Recognition of Yarrowia YALI0B08316p by a helical minibinder

The site on YALI0B08316p, a protein from Yarrowia, posed a problem of mixed chemistry. Aliphatic side chains on its strands lay beside a helix bearing tyrosines and acidic residues, with polar loops nearby. A partner for such a surface has to displace water from the nonpolar groups while leaving the polar ones either solvated or hydrogen bonded.

Target sequence: MAQVKLVSIISRENTPLFIGIYPGEGETTTQLEYDYSSLAYMALDYLGQQQNENAGTVSLLYVHKLAVYGMLTNTANKIVIGCEAQEGSESIEQFAKQVLKVLVAYKSNPFYDETETSIDSQGFRKEMAKVVDKWNKGEA

Starting binder, a 64-residue design with two helices at the interface: SLSEEEIKEIEESIEKLEKTKEYLAKKIEKTKDDPKMKRVNSWAKAFYAIVQMFINMHKRRLAN

Predicted structure:
Amino acid sequence: MAQVKLVSIISRENTPLFIGIYPGEGETTTQLEYDYSSLAYMALDYLGQQQNENAGTVSLLYVHKLAVYGMLTNTANKIVIGCEAQEGSESIEQFAKQVLKVLVAYKSNPFYDETETSIDSQGFRKEMAKVVDKWNKGEA
Amino acid sequence: SLSEEEIKEIEESIEKLEKTKEYLAKKIEKTKDDPKMKRVNSWAKAFYAIVQMFINMHKRRLAN
Repeated sequence: MAQVKLVSIISRENTPLFIGIYPGEGETTTQLEYDYSSLAYMALDYLGQQQNENAGTVSLLYVHKLAVYGMLTNTANKIVIGCEAQEGSESIEQFAKQVLKVLVAYKSNPFYDETETSIDSQGFRKEMAKVVDKWNKGEA
Repeated sequence: SLSEEEIKEIEESIEKLEKTKEYLAKKIEKTKDDPKMKRVNSWAKAFYAIVQMFINMHKRRLAN
């Protein structure tokens, strides 16, 4: 099962709403941030060659030692998932559905502000950490 | 408190992230008026936001 290392959620205005980093044994957050950002160059080349962008569909943006996946939501948010480069790209689609469930549940909260203020609350961060932990342990 | 080695690692990371941000800014500008590159422009903005957030997190660690 692919180990998820990073989840980020970006607003339709391209401002950061949430970023979670989930290092495994022997990894640091600094190294993961570095690895992830260095892959952005290659992901953009992939996107330039592809025509479609369907909401709700997970696209592999780049793979080397870390796989980067992107998904556009129905509300034009972007979800970016970084994980180990291993088999199971279909399994990442299942993980992305869990991320979307957490996001949709949060937006359904009557206290949610439609101006897309930060969703990096303690509660949201805890729920995301639970989803990632269950997935990485194979309990999903 | 941060060690000298940790501070150096963070500063090197910021420098590399700033170079990545420069690349993304150029990509955003190069693609901003090209309808064929609309998707690339949109995702470049998303990656720019992520890289800026990483830079901000690192700078916050150094300030404390």

All structures and binding effects described here were inferred by computation, and none was observed in an experiment. Each candidate was made by mutating the reference, meaning the best binder up to that point. Target residues are identified as such, and all others belong to the binder.

1. The first candidate was A44I+K45T+F54Q, all in helix 2. In the starting design, A44 lay against target L44, K45 against target N14, and F54 against target L6, I19 and E33. Taken as a set, the mutations appeared to disfavor predicted binding strongly. No reliable bound arrangement emerged. A polar amide at 54 or crowding at 44 could have been responsible, but the effects were not separable.

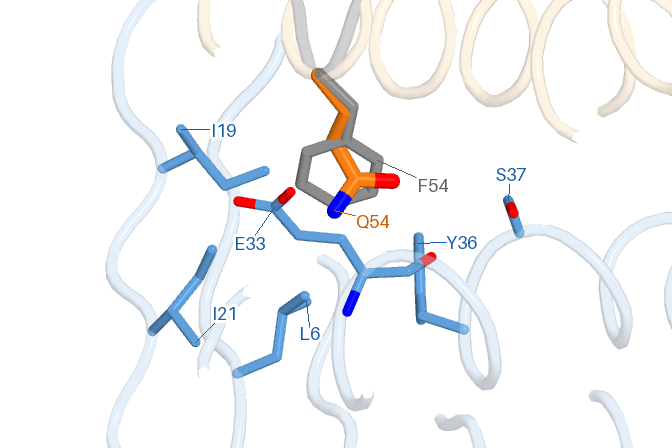
F54Q overlaid on the reference pose near target L6, I19 and E33, with the old side chain gray, the new one orange and target residues blue. Only one of the repeated predictions is pictured each time, with dashes for its possible hydrogen bonds; some don't hold up in repeat predictions, and the text doesn't count them.

2. A49R+F54A enlarged an alanine that rested on target T15 and P16 and removed the ring that met target L6, I19 and E33. When the pair was introduced, the prediction was much looser binding. The binder could not be placed with confidence. Arginine may have been too large for its space, and alanine too small to cover the target's aliphatic patch.

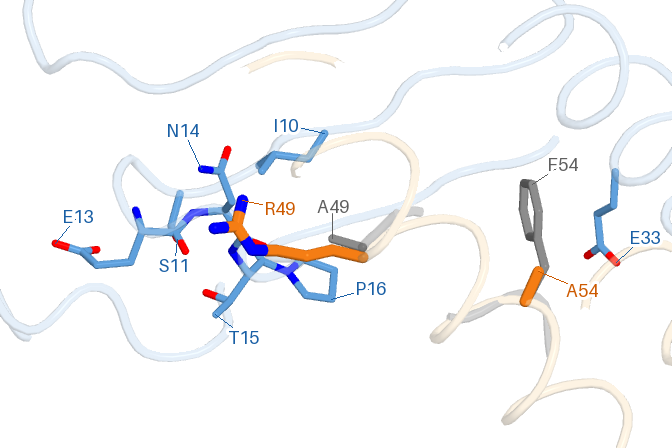
A49R and F54A on the reference pose, with target I10, N14, T15, P16 and E33.

3. S13A+L24F+F54M involved both helices. S13 had only grazed target T30, as L24 had target L44, while F54 contacted target L6, I19 and E33. Against the target, this form was predicted to perform better than the starting design, and it became the reference. F24 reached target A40, Y41 and L44, M54 retained target I19 and E33, and A13 remained peripheral. K27 gained a salt bridge to target D45, although E9, H58 and R61 lost their contacts with target T30. Wider nonpolar coverage by F24 was a plausible cause, but no mutation was tested alone.

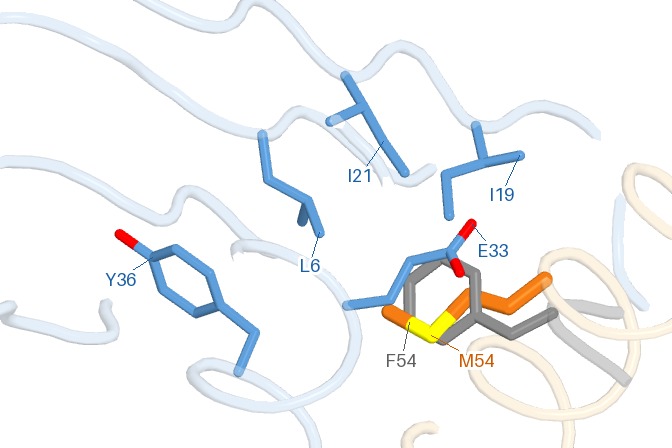
F54M among target L6, I19, I21, E33 and Y36.

4. M57H altered a methionine, late in helix 2, that leaned on target I19. In this model, the mutation appeared to leave the binder worse at binding the target. H57 made no lasting contact. A rigid, polar imidazole was probably a poorer partner for isoleucine than the flexible thioether chain had been.

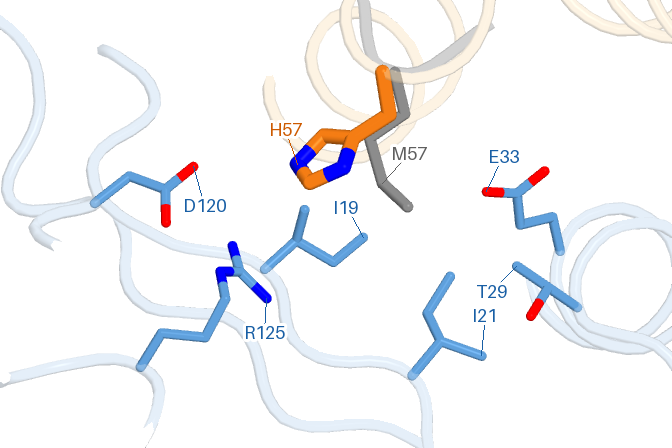
M57H with target I19, I21, T29 and E33.

5. In E12A+M53Q, the original glutamate scarcely reached target Y34, whereas the methionine lay across target P16, F18 and I19. The double change was computed to hurt binding severely. It yielded no dependable complex. Glutamine is close to methionine in size, so the likelier cause was the cost of burying an amide against nonpolar groups, though E12A could have contributed.

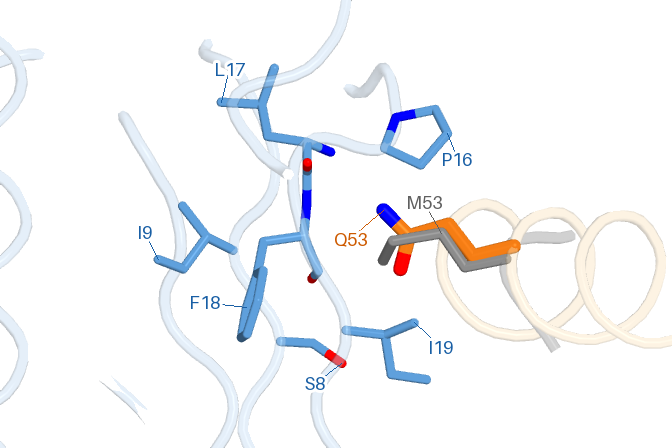
M53Q on the reference pose, beside target P16, F18 and I19.

6. V51T+H58D changed two residues of helix 2. V51 had been in slight contact with target S37, and H58 had rested on target E33 and hydrogen bonded to it. The variant showed improved predicted binding, and both mutations were carried forward. The T51 hydroxyl bonded to target Y36, which also gained packing and a backbone hydrogen bond from F47. D58 placed a negative charge near that of target E33, and F24, F47 and M57 each lost some packing. The bonds to the tyrosine may have outweighed these costs, since threonine adds a polar group while keeping the shape of valine.

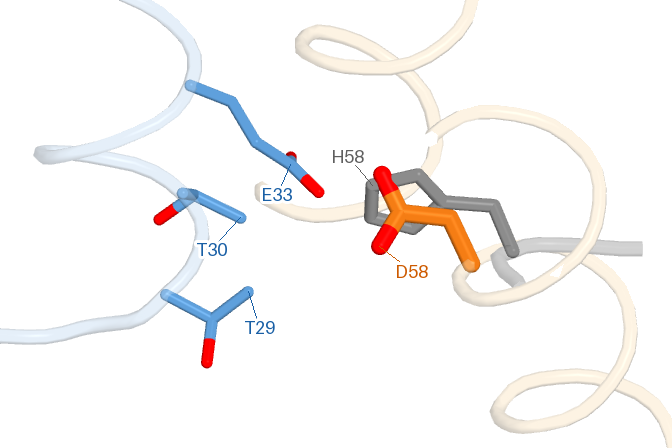
H58D near target T29, T30 and E33.

7. K45S shortened the helix 2 lysine that lay against target N14. Taken on its own, it appeared to be about neutral for predicted binding, and the reference was retained. S45 still touched target N14. W43 gained a hydrogen bond to target E53, while F47 lost its packing against target Y36. Neither the length nor the charge of lysine seemed necessary here.

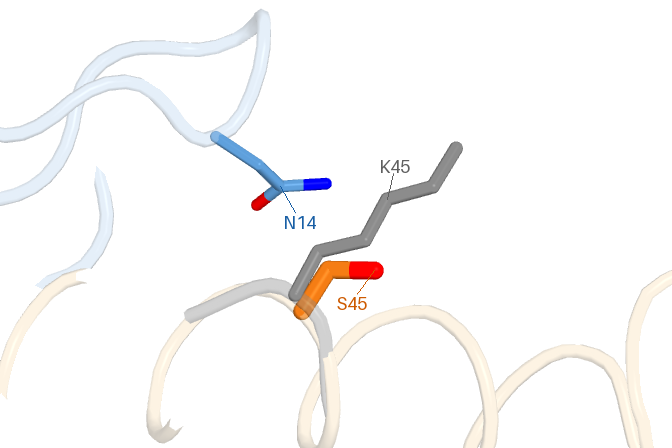
K45S beside target N14.

8. S42T added a methyl group to a helix 2 serine that hydrogen bonded to target N14 and K78. Once it was introduced, the calculation gave far looser binding. T42 held no steady contact, and packing was lost between A46 and target K78, F47 and target Y36, and A13 and target Y34. Because the hydroxyl was preserved, the likely difficulty was the room taken up by the branch.

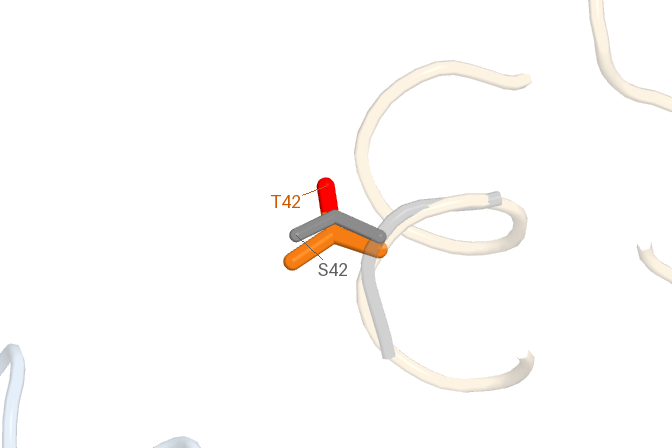
S42T with the earlier binder overlaid on the candidate's pose, and no target residue near enough to be drawn.

9. F47I+M54L+D58L placed branched aliphatic residues along helix 2. F47 had touched target Y36 and A43, M54 had lain among target L6, I19, I21, E33 and Y36, and D58 had been close to target E33. Against the target, this form performed far worse than the reference in the prediction. No trustworthy pose was found. Any relief of charge repulsion at 58 was apparently insufficient, perhaps because the new side chains at 47 and 54, though nonpolar, differed in shape.

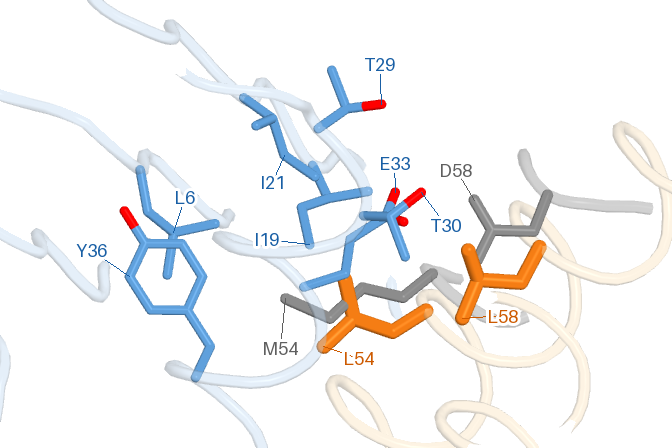
M54L and D58L with target L6, I19, I21, T30, E33 and Y36.

10. L17Y replaced a helix 1 leucine that abutted target E33. In the model, it appeared to leave the binder much worse at binding the target. The new contacts could not be assigned reliably. The larger phenol may have crowded the target helix or disturbed the packing between the binder's own helices.

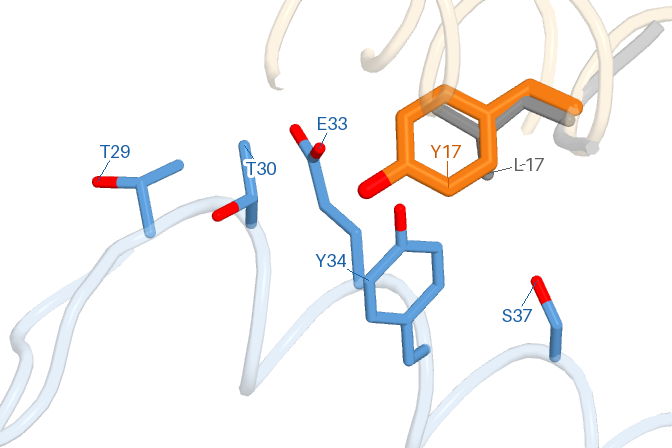
L17Y on the reference pose, near target E33, Y34 and S37.

11. A13D+M57Q+D58L changed an alanine that touched target T30 and Y34, a methionine that touched target I21, and the aspartate near target E33. The combined change was predicted to hurt binding greatly. The complex had no well-defined geometry. Desolvating a carboxylate at 13 would be costly, and a polar residue at 57 had already fared poorly in M57H, but the blame could not be apportioned.

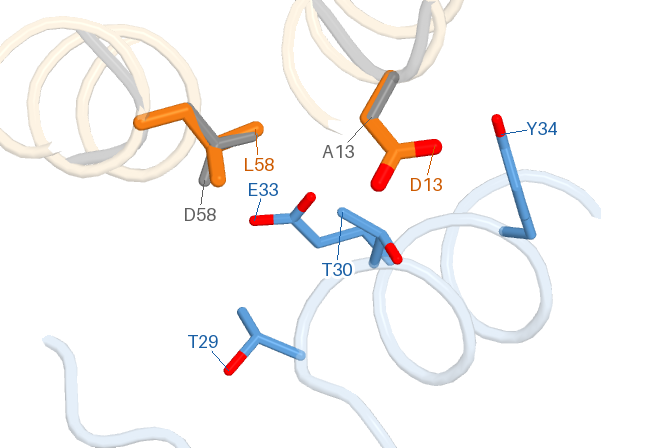
A13D and D58L on the reference pose, with target T29, T30, E33 and Y34.

12. W43G removed the helix 2 indole that lay over target L47, G70 and K78. The variant showed sharply reduced binding in the calculation. No convincing bound structure remained. The target's glycine probably left room for a broad ring, which a second glycine could not fill, and the added backbone flexibility may also have weakened the binder's helix.

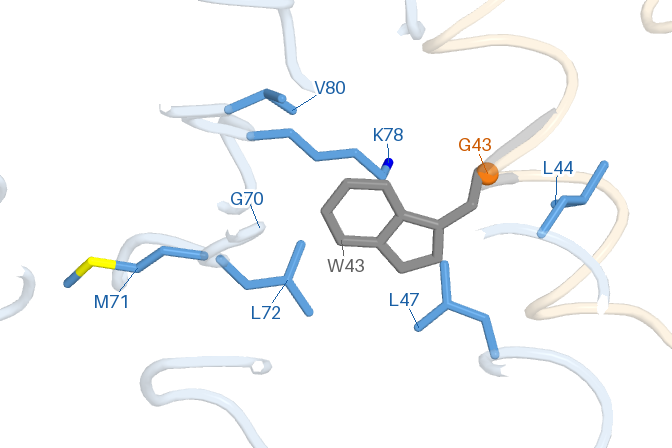
W43G on the reference pose, with target L47, G70, K78 and V80.

13. K45Q put a neutral amide in place of the lysine resting on target N14. Taken on its own, it appeared to favor binding in the model, and this candidate became the reference. Q45 kept the packing against target N14 and added a hydrogen bond to it. W43 also bonded to target E53, but that had occurred with K45S without a net benefit. The bond from glutamine, which reaches farther than serine, was therefore the likelier source of the gain.

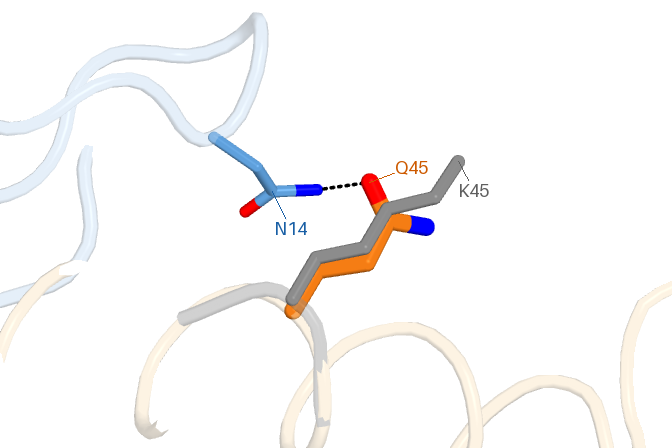
K45Q beside target N14.

14. F47I was next made alone. In the new reference, the F47 ring sat among target L44, L61 and V68, and its backbone bonded to target Y36. With isoleucine introduced, the expected result was much looser binding. I47 had no persistent contact, and binder L17 lost its packing against target Y36. A shorter, β-branched side chain probably could not reach as deeply as the ring. This mutation could by itself have accounted for candidate 9.

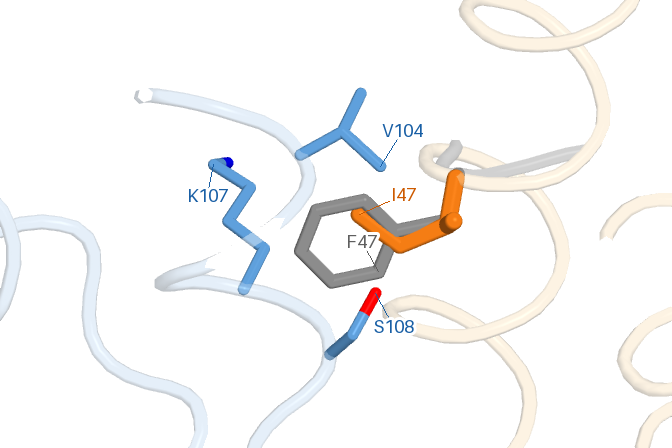
F47I with the earlier binder overlaid on the candidate's pose, near target V104, K107 and S108.

15. E9V+F47I combined the same replacement of the ring with mutation of a helix 1 glutamate that only brushed target T30. Against the target, this form was computed to perform far worse than the reference. Its placement was uncertain. Valine at 9 evidently did not compensate for F47I, and its own effect remained unknown.

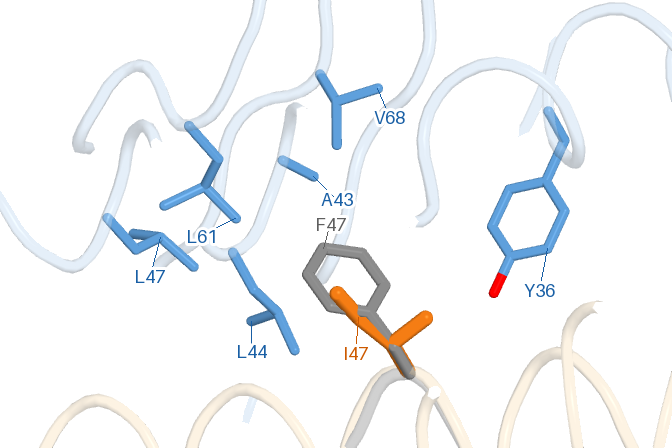
F47I on the reference pose, among target Y36, L44, L61 and V68.

16. I10Q changed a helix 1 isoleucine that had only marginal contact with target T30. In this model, it appeared to leave the binder far worse at binding the target. No credible pose resulted, and the interface contacts did not explain the loss. The isoleucine may instead have supported the binder's own fold.

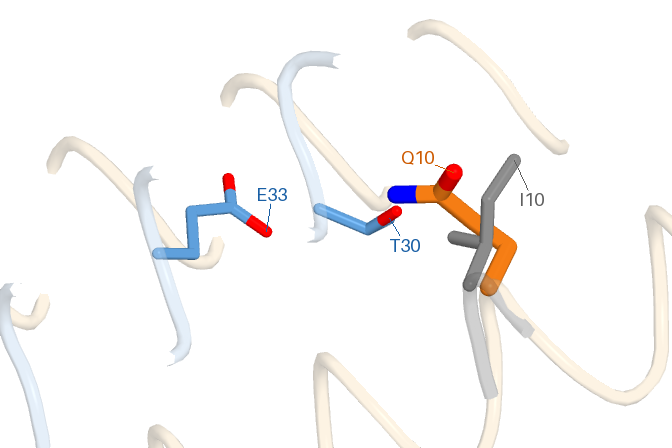
Binder mutation I10Q on the reference pose, near target T30 and E33.

17. S42R replaced the serine that, in this reference, hydrogen bonded to target K78. The change was predicted to hurt binding badly. The binder had no settled position on the target. Arginine would have brought positive charge toward the lysine, but neutral threonine had also been strongly disfavored, so limited space was the simpler explanation for both.

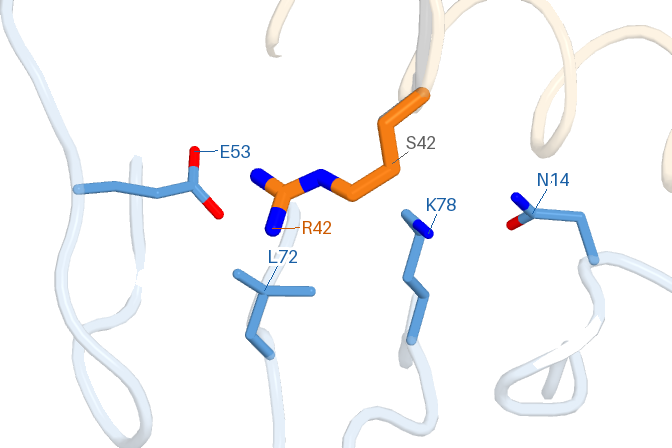
S42R on the reference pose, with target N14, E53, L72 and K78.

18. F47Y+D58G added a hydroxyl to the ring lying among target L44, L61 and V68 and removed the carboxylate near target E33. When both were introduced, modelled binding was far looser. No reliable contacts could be read. The hydroxyl may have lacked room or a partner in the aliphatic pocket, although glycine could also have destabilized the end of helix 2.

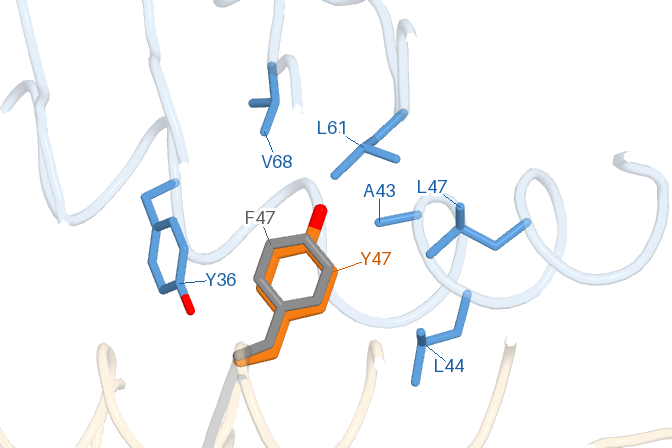
F47Y on the reference pose, among target Y36, L44, L61 and V68.

19. I50V removed a single carbon from a helix 2 residue that contacted target S8, I10, Y36 and V80. Taken on its own, it appeared to disfavor predicted binding strongly. A bound arrangement could not be established with confidence. Since valine is also nonpolar and β-branched, the result suggested that the full length of isoleucine was needed to fill this space.

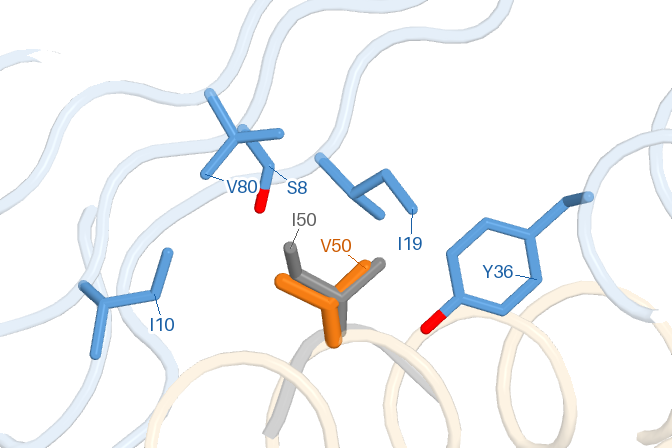
I50V on the reference pose, with target S8, I10, I19, Y36 and V80.

The best design was candidate 13, which carried S13A+L24F+K45Q+V51T+F54M+H58D. It was predicted to bind far better than the starting design, and its interface was modelled with confidence.

Final sequence: SLSEEEIKEIEEAIEKLEKTKEYFAKKIEKTKDDPKMKRVNSWAQAFYAITQMMINMDKRRLAN

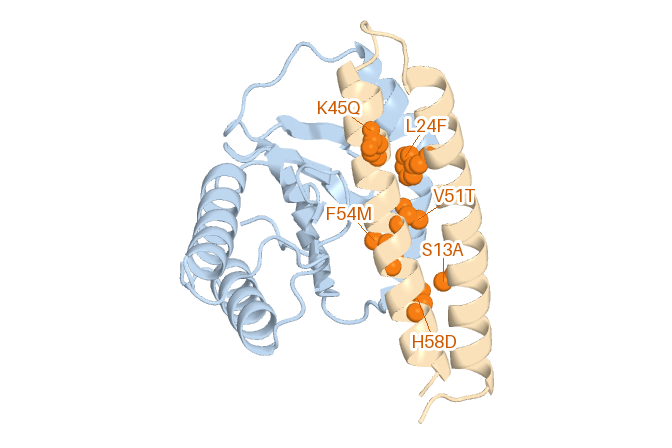
The whole final complex, with the target pale blue, the binder pale orange and the side chains that differ from the start shown as orange spheres.

The predictions favored, above all, a closely fitted nonpolar face on helix 2. Single mutations supported a broad indole at 43 over target L47 and G70, a phenyl ring at 47 among target L44, L61 and V68, isoleucine at 50 against the target's strands, and methionine at 57. M53 and M54 extended that face around target I19, though their evidence came from combined mutations. On helix 1, leucine was preferred to tyrosine at 17 and isoleucine to glutamine at 10, while A13 and F24 arrived as part of a favorable set.

Around this core, the predictions favored neutral hydrogen-bonding groups sized to their partners: serine at 42 for target K78, glutamine at 45 for target N14 and, less certainly, threonine at 51 for target Y36. D58 accompanied T51 and was never shown to be useful beside target E33. What the predictions counselled against was added bulk at 17 or 42, smaller side chains at 43, 47 or 50, and polar groups facing the target's aliphatic surface.